Interviewer: The target is a plasmid partition protein from Borreliaceae, possibly a single domain of it: MRMIEGYSFYKVSEAQEILKNKFDYKITKSHLRYKLEVFECYIRIGNIMMIPEDFLKYLTLSLVLFKKNEKYKIEIKKEIKEKMPKFRELIKKG

The starting nanobody, numbered sequentially along its chain, is: QVQLVESGGGLVQAEGSLRLSCLVSGDLFEPARKGWYRQAPGKQREFVARITGRGRTNYADSVRGRFTISKDNSKKTLYLQMGSLQPEDTAVYYCRLDPFSDYWGQGTQVTVSS

Backbone model:
């Protein structure tokens, strides 16, 4: 986990471990990367995908609680798009 | 933002019972791992009981068989049923939600008189 200006960011491996250990949700890294692409909920720094914690919350709820809820997926994609510029700016400064 | 509010603490005679409640805001309640911890005067905070989103429970050895953790997803409430209480159970009891960052309640005092 990496912190920038009080915000937490996670690598794919860290997100996978959290889903497994804290949510009893097993997912391969390959499948998790696919989900990150579908929701566009990451920022790439070099070759590393970094996931803001706020977006990891949305993704986790979609995967674990609101499975197959298309309305929820649409809502979180909108929230991610609106909030992403803030996180891109934080990464540029850090 | 996640808020946790404990209630149900108080003074009880040895061998008595209490039920603690923890009301949790937000949708992370159901899927996240959650539990109870306690801190007696002059001691470090210690694990009491934990329940996963799927309902798997785990207990500290000192409370196994006497305490029962449970949840009600519709009320977003975590419970701790404490039976056969002893003076050694006297502590502040804390509710914890453990998704990404740790979220803690304010604590509720449980005092067991002999």
């Amino acid at each position: 986990m990496r912190m920038i200006e009080g915000y937490s960011f996670y690598k794919v491996s860290e997100a996978q471990e959290i889903l497994k250990n804290k949510f009893d949700y097993k997912i391969t890294k390959s499948h998790l990367r696919y989900k990150l692409e579908v929701f566009e909920c990451y920022i790439r720094i070099g070759n590393i995908m970094m996931i803001p914690e706020d977006f990891l919350k949305y993704l986790t709820l979609s995967l674990v609680l609101f499975k197959k809820n298309e309305k929820y997926k649409i809502e979180i994609k909108k929230e991610i798009k609106e909030k992403m510029p803030k996180f891109r700016e934080l990464i540029k400064k850090g | 933002q996640v808020q946790l509010v404990e209630s149900g603490g108080g003074l009880v005679q040895a061998e008595g019972s209490l039920r603690l409640s923890c009301l949790v805001s937000g949708d992370l309640f159901e899927p996240a791992r959650k539990g109870w911890y306690r801190q007696a005067p002059g001691k470090q905070r210690e694990f009491v009981a934990r329940i996963t989103g799927r309902g798997r429970t785990n207990y500290a050895d000192s409370v196994r068989g006497r305490f029962t953790i449970s949840k009600d997803n519709s009320k977003k409430t975590l419970y701790l049923q404490m039976g056969s209480l002893q003076p050694e159970d006297t502590a502040v009891y804390y509710c914890r939600l453990d998704p990404f960052s740790d979220y803690w309640g304010q604590g509720t005092q449980v005092t067991v008189s002999s």

Designer: All structures and binding effects here are predictions from modelled interfaces, not measurements.

Interviewer: What happens with L28I, R54Y and D98Y together?

Designer: The combination is predicted to be very harmful. In the starting template, Leu28 in CDR1 lies against the target's Lys57 and Leu61, Arg54 in CDR2 hydrogen-bonds to the backbone of target Asp24, and Asp98 in CDR3 forms a salt bridge with target Lys22. The mutant has no reliable pose, and the blame cannot be divided.

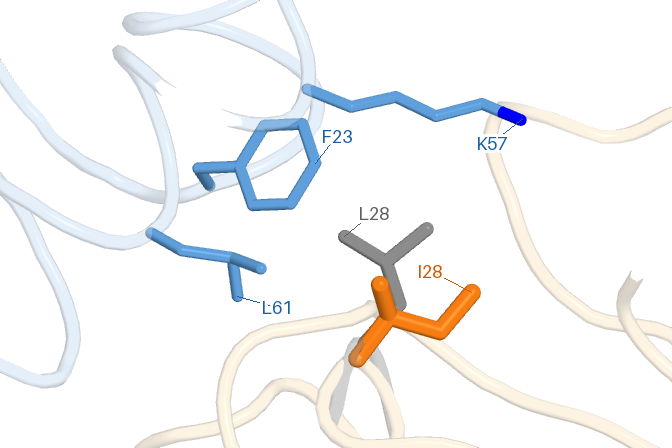
L28I laid onto the template's pose near target Phe23, Lys57 and Leu61, with the old side chain gray, the new one orange and target residues blue. Only one of the repeated predictions is pictured each time, with dashes for its possible hydrogen bonds; the text goes by what most predictions agree on, which may be fewer bonds.

Interviewer: And D98E alone?

Designer: That is predicted to be strongly harmful. Glutamate keeps the charge that pairs with target Lys22, yet no dependable binding arrangement emerges. Its extra methylene may fit poorly among these neighbours.

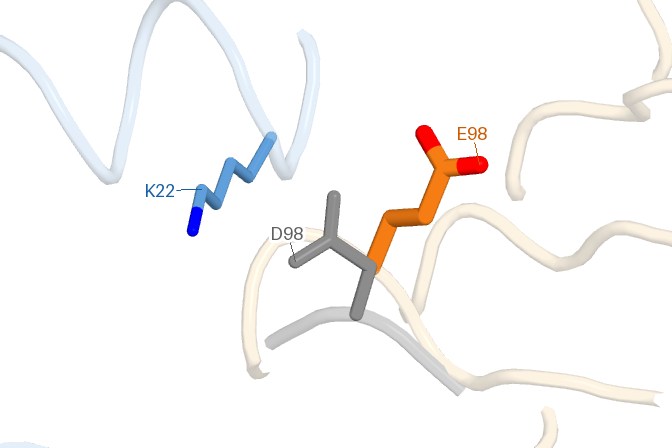
D98E overlaid on the template's pose, beside target Lys22.

Interviewer: How about E30I, P31Y and D98Q?

Designer: They are expected to do great harm, leaving the pose uncertain. In the template's CDR1, Glu30 touches target Leu65, and Pro31 rests on target Phe23 and Val64. Replacing the compact proline or neutralizing Asp98 could be costly, but no mutation is isolated.

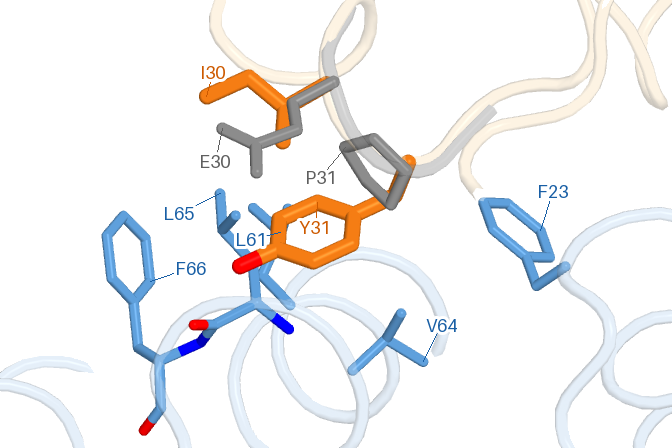
P31Y and E30I placed on the template's pose, with target Phe23, Leu61, Val64, Leu65 and Phe66.

Interviewer: What comes of R33A, D98E and P99S?

Designer: This set is predicted to be helpful, and it becomes the template. Ala33 keeps the backbone hydrogen bond that Arg33 makes with target Lys22. Glu98 lies against that lysine without the old salt bridge, while Ser99 trades proline's contact with target Phe23 for a backbone hydrogen bond to Lys22.

Elsewhere, the binder's Arg50 bonds to the backbone of target Asn21, and its Phe100 gains a backbone bond to target Tyr10 while leaving Thr60. The binder's Arg96 comes near Lys22, a possible repulsion. Since D98E alone is harmful, its companions seem to change its setting, perhaps by freeing the loop and removing a positive charge.

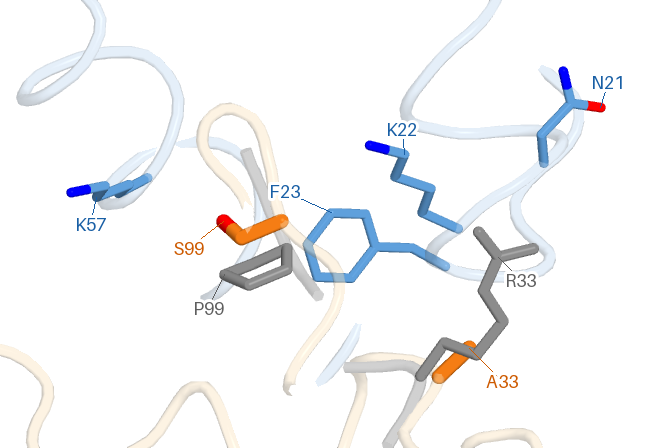
P99S and R33A, with target Asn21, Lys22, Phe23 and Lys57.

Interviewer: On that template, what does F100Q do?

Designer: It is predicted to be harmful, so Phe100 stays. This CDR3 ring sits among the target's Tyr10, Ile18, Phe23, Glu53, Leu56 and Lys57. Glutamine keeps most of those neighbours and hydrogen-bonds to target Thr60, but loses Phe23. A polar amide probably cannot replace an aromatic ring in this largely hydrophobic pocket.

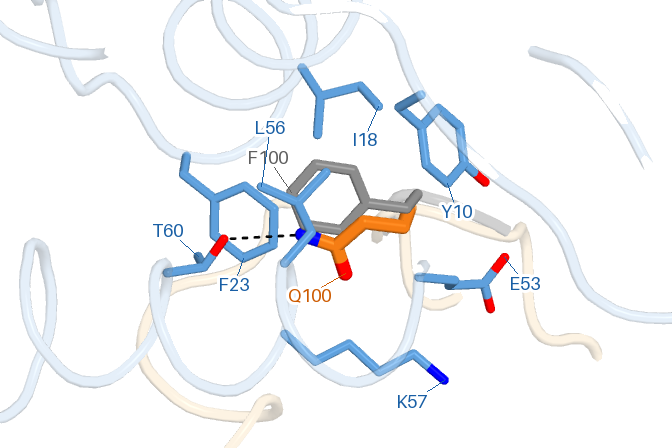
F100Q among target Tyr10, Ile18, Phe23, Glu53, Leu56, Lys57 and Thr60.

Interviewer: What about E98Q?

Designer: The prediction is that it is very harmful. Glutamine only grazes target Lys22, and the binder's Phe100 loses its hold on target Tyr10. A new salt bridge from binder Asp27 to target Lys57 does not compensate. With size almost unchanged, the negative charge appears to matter even without a direct salt bridge.

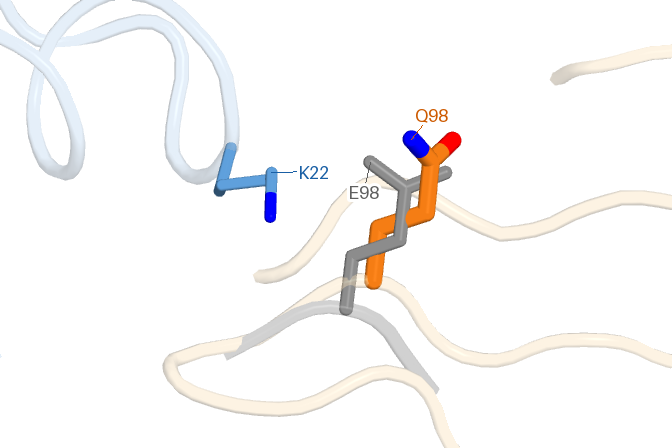
E98Q beside target Lys22.

Interviewer: How do L28A, A33T and S101N fare?

Designer: Together they are predicted to be severely harmful, with no trustworthy pose. Alanine shortens Leu28, which covers target Phe23, Lys57 and Leu61. Threonine adds a branch where Ala33 meets the backbone of target Lys22, and asparagine replaces the CDR3 serine that hydrogen-bonds to target Glu53. Any of these could contribute.

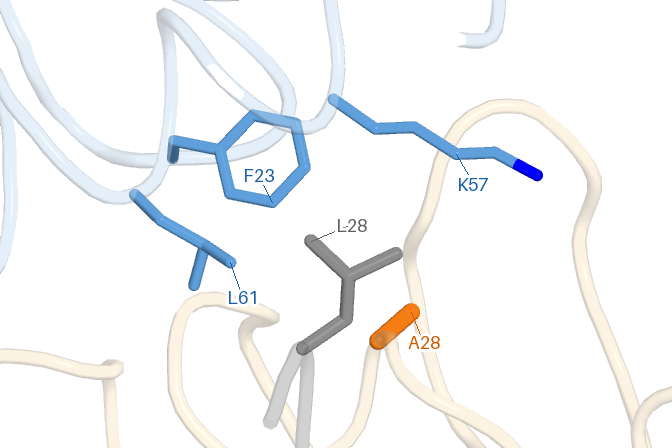
L28A near target Phe23, Lys57 and Leu61.

Interviewer: And L28V, F100L and S101A?

Designer: Again the predicted effect is very harmful, and the binder finds no convincing placement. Two hydrophobic side chains that meet target Phe23 shrink, and the hydroxyl that bonds to target Glu53 disappears. The combined loss of packing and hydrogen bonding is a plausible cause.

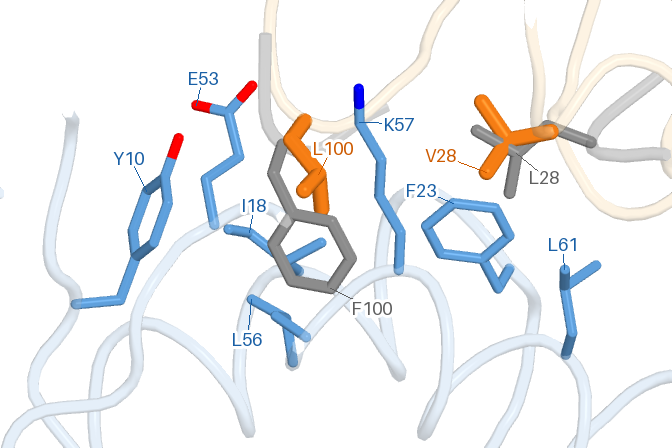
F100L and L28V, with target Tyr10, Ile18, Phe23, Glu53, Leu56, Lys57 and Leu61.

Interviewer: What is the outcome for A33G, F100Y and D102R?

Designer: They are expected to be highly harmful, and the pose is unresolved. The template's Asp102 in CDR3 forms a salt bridge with target Lys22, which arginine could repel. Glycine may also loosen the backbone at position 33, and tyrosine brings a hydroxyl to Phe100's pocket. Their separate effects are unknown.

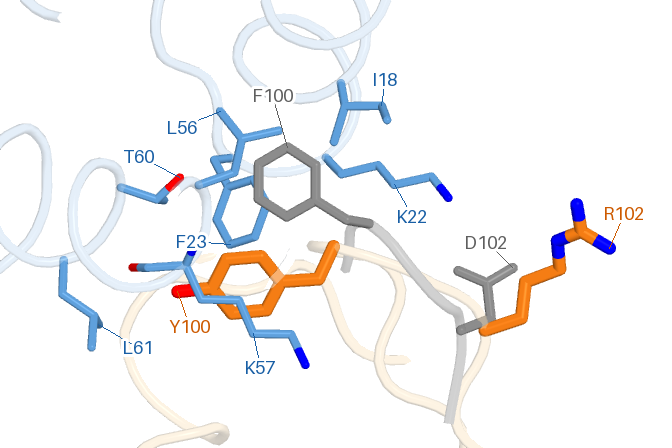
F100Y and D102R overlaid on the template's pose, with target Ile18, Lys22, Phe23, Leu56, Lys57, Thr60 and Leu61.

Interviewer: What does R56D do?

Designer: It is predicted to be harmless, leaving things about level, and the template keeps Arg56. The mutation turns a CDR2 salt bridge with target Asp24 into a meeting of like charges. The contacts do not explain that tolerance, though the salt bridge may simply contribute little.

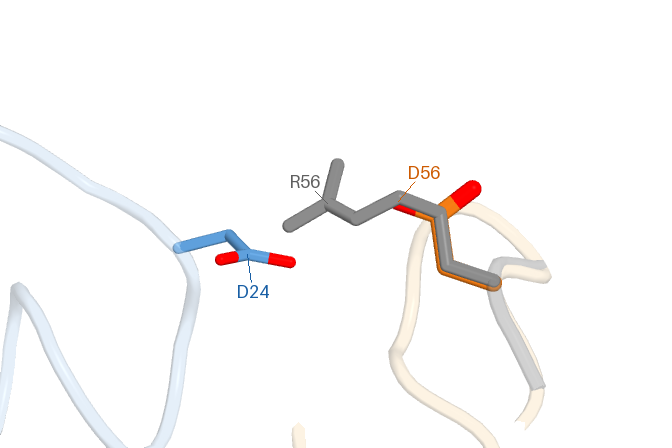
R56D beside target Asp24.

Interviewer: And A32I, T52L and R56L together?

Designer: That trio is predicted to be very harmful, yielding no reliable pose. Isoleucine enlarges CDR1's Ala32, which touches target Phe23, while the leucines remove Thr52's hydrogen bond and Arg56's salt bridge to target Asp24. Since position 56 tolerates aspartate, suspicion leans toward the other two.

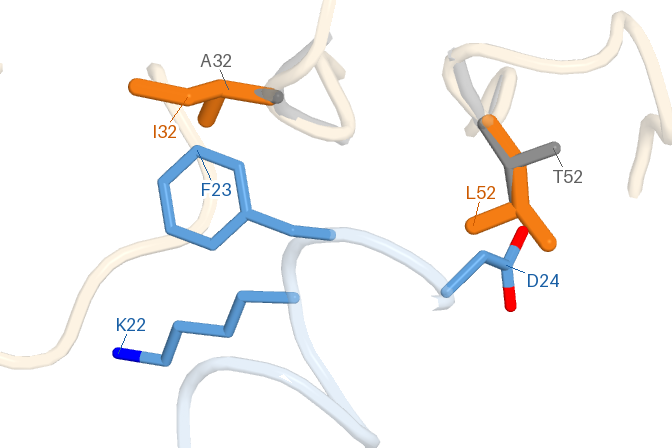
A32I and T52L laid onto the template's pose, near target Lys22, Phe23 and Asp24.

Interviewer: What if E98D restores the original aspartate?

Designer: Reverting is predicted to be harmful. Aspartate still contacts target Lys22, but the binder's Ser101 and Tyr103 lose their hydrogen bonds to target Glu53 and Lys57, respectively. With Ala33 and Ser99 present, the longer acid seems to position CDR3 better, reversing the preference of the starting design.

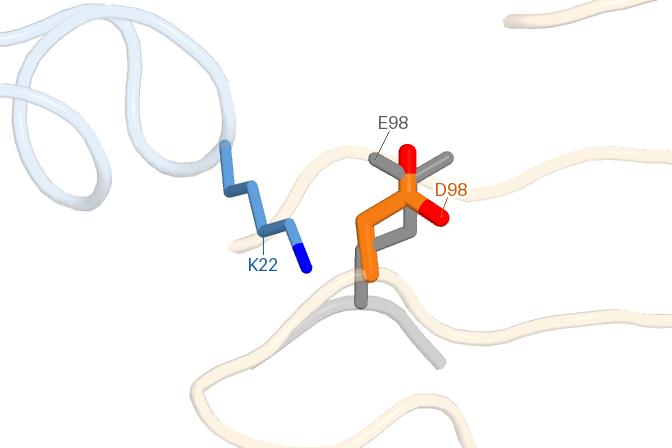
E98D next to target Lys22.

Interviewer: How about R54Y, R56K and E98Y?

Designer: The prediction marks them as harmful. Tyr54 touches target Asp24 without arginine's hydrogen bond, and Lys56 makes no lasting contact. Tyr98 still meets target Lys22, but the binder's Phe100 loses target Tyr10 and its Ser101 loses target Glu53. Those losses echo the other replacements of Glu98, though the CDR2 mutations may share responsibility.

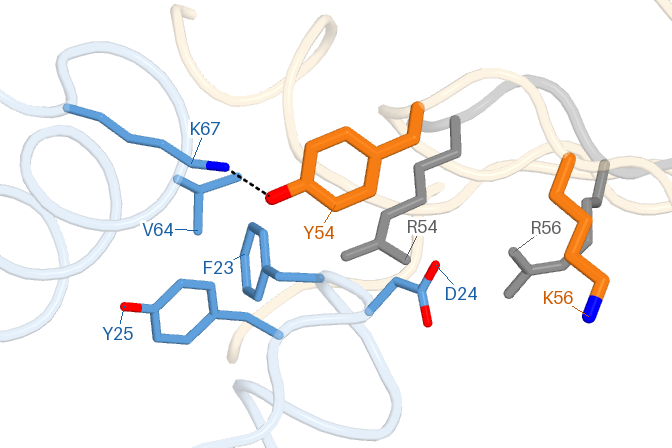
R54Y and R56K, with target Phe23, Asp24, Tyr25, Val64 and Lys67.

Interviewer: What does A32V do by itself?

Designer: It is predicted to be strongly harmful. Valine still touches target Phe23, but the binder's Ala33 loses its backbone bond to target Lys22, and its Arg50 loses the bond to target Asn21. The added bulk probably pushes the binder away from that stretch of backbone.

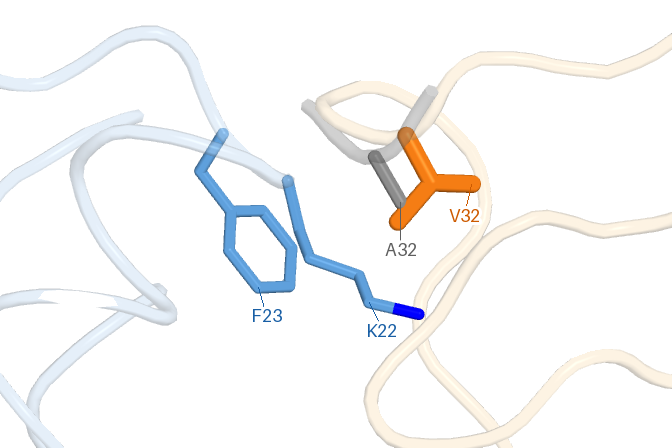
A32V beside target Lys22 and Phe23.

Interviewer: And E30I by itself?

Designer: This mutation is predicted to be helpful and joins the template. Like glutamate, isoleucine contacts target Leu65, but a hydrocarbon side chain is probably a better partner for leucine. The binder's Phe100 also gains contact with target Ala15. The earlier harmful combination containing E30I evidently says little about the mutation alone.

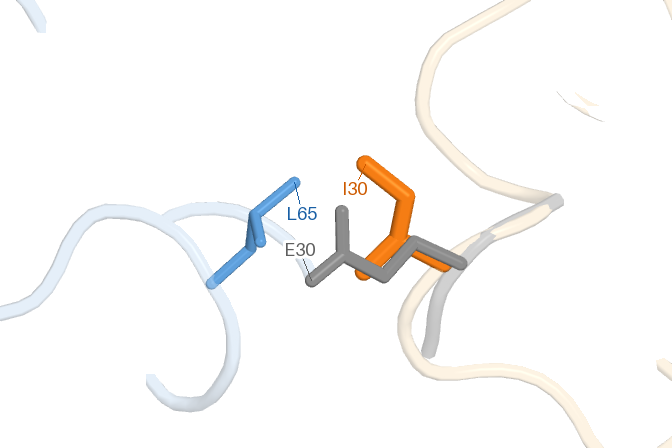
E30I against target Leu65.

Interviewer: With Ile30 in place, what about L28F?

Designer: It is expected to be very harmful. Phenylalanine keeps leucine's contacts with target Phe23 and Leu61 and adds Lys57 and Thr60, while binder Glu98 gains a salt bridge to target Lys22. However, the binder's Thr52 loses its hydrogen bond to target Asp24, its Ser99 loses the bond to Lys22, and its Ala33 no longer nestles against that lysine. The larger ring may shift the binder, so that extra local contact comes at a cost elsewhere.

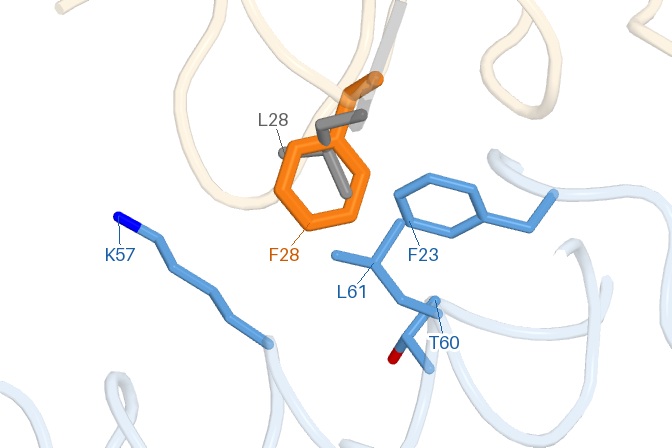
L28F among target Phe23, Lys57, Thr60 and Leu61.

Interviewer: What happens with A32L?

Designer: Leucine there is predicted to be severely harmful, and no credible pose remains. As with valine, the space that alanine occupies against target Phe23 seems too tight for a larger side chain.

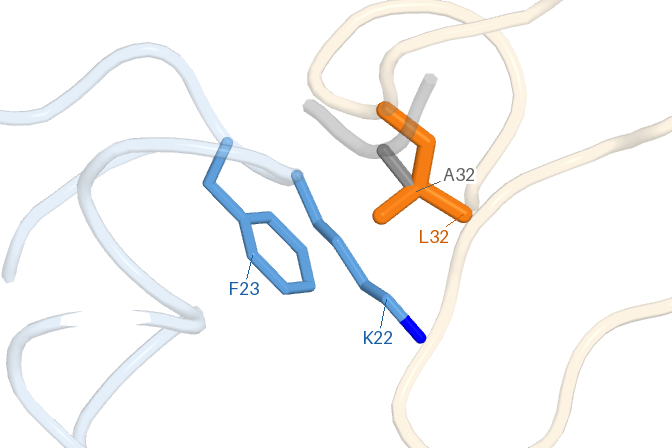
A32L placed near target Lys22 and Phe23.

Interviewer: Which design is best overall?

Designer: The template carrying E30I, R33A, D98E and P99S is predicted to be far better than the start, with a confidently modelled interface. Its sequence is: QVQLVESGGGLVQAEGSLRLSCLVSGDLFIPAAKGWYRQAPGKQREFVARITGRGRTNYADSVRGRFTISKDNSKKTLYLQMGSLQPEDTAVYYCRLESFSDYWGQGTQVTVSS

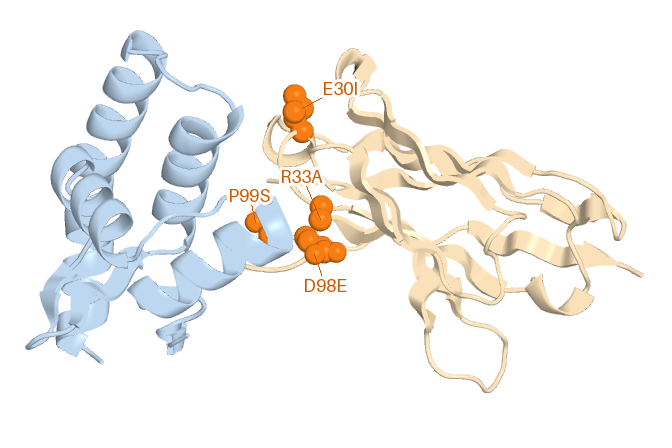
The final complex, with the target pale blue, the binder pale orange and side chains that differ from the start as orange spheres.

Interviewer: So what does this target want from a binder?

Designer: The predictions favor closely fitted hydrophobic side chains around target Phe23 and the helix carrying Leu56, Leu61 and Leu65. On the binder, that means an aromatic Phe100, a medium-sized Leu28, a nonpolar Ile30 and a small Ala32.

Around target Lys22, they favor Glu98 in company with Ala33 and Ser99, both of which make backbone hydrogen bonds to it. The binder's Asp102 pairs with that lysine, Ser101 bonds to target Glu53, and Thr52 and Arg54 bond to target Asp24, although none of these is changed alone. Position 56 appears tolerant.

The predictions argue against extra bulk at binder positions 28 and 32, a polar amide at 100, and neutralizing 98. They also caution against gaining contacts at the expense of the hydrogen bonds along target Asn21 to Asp24.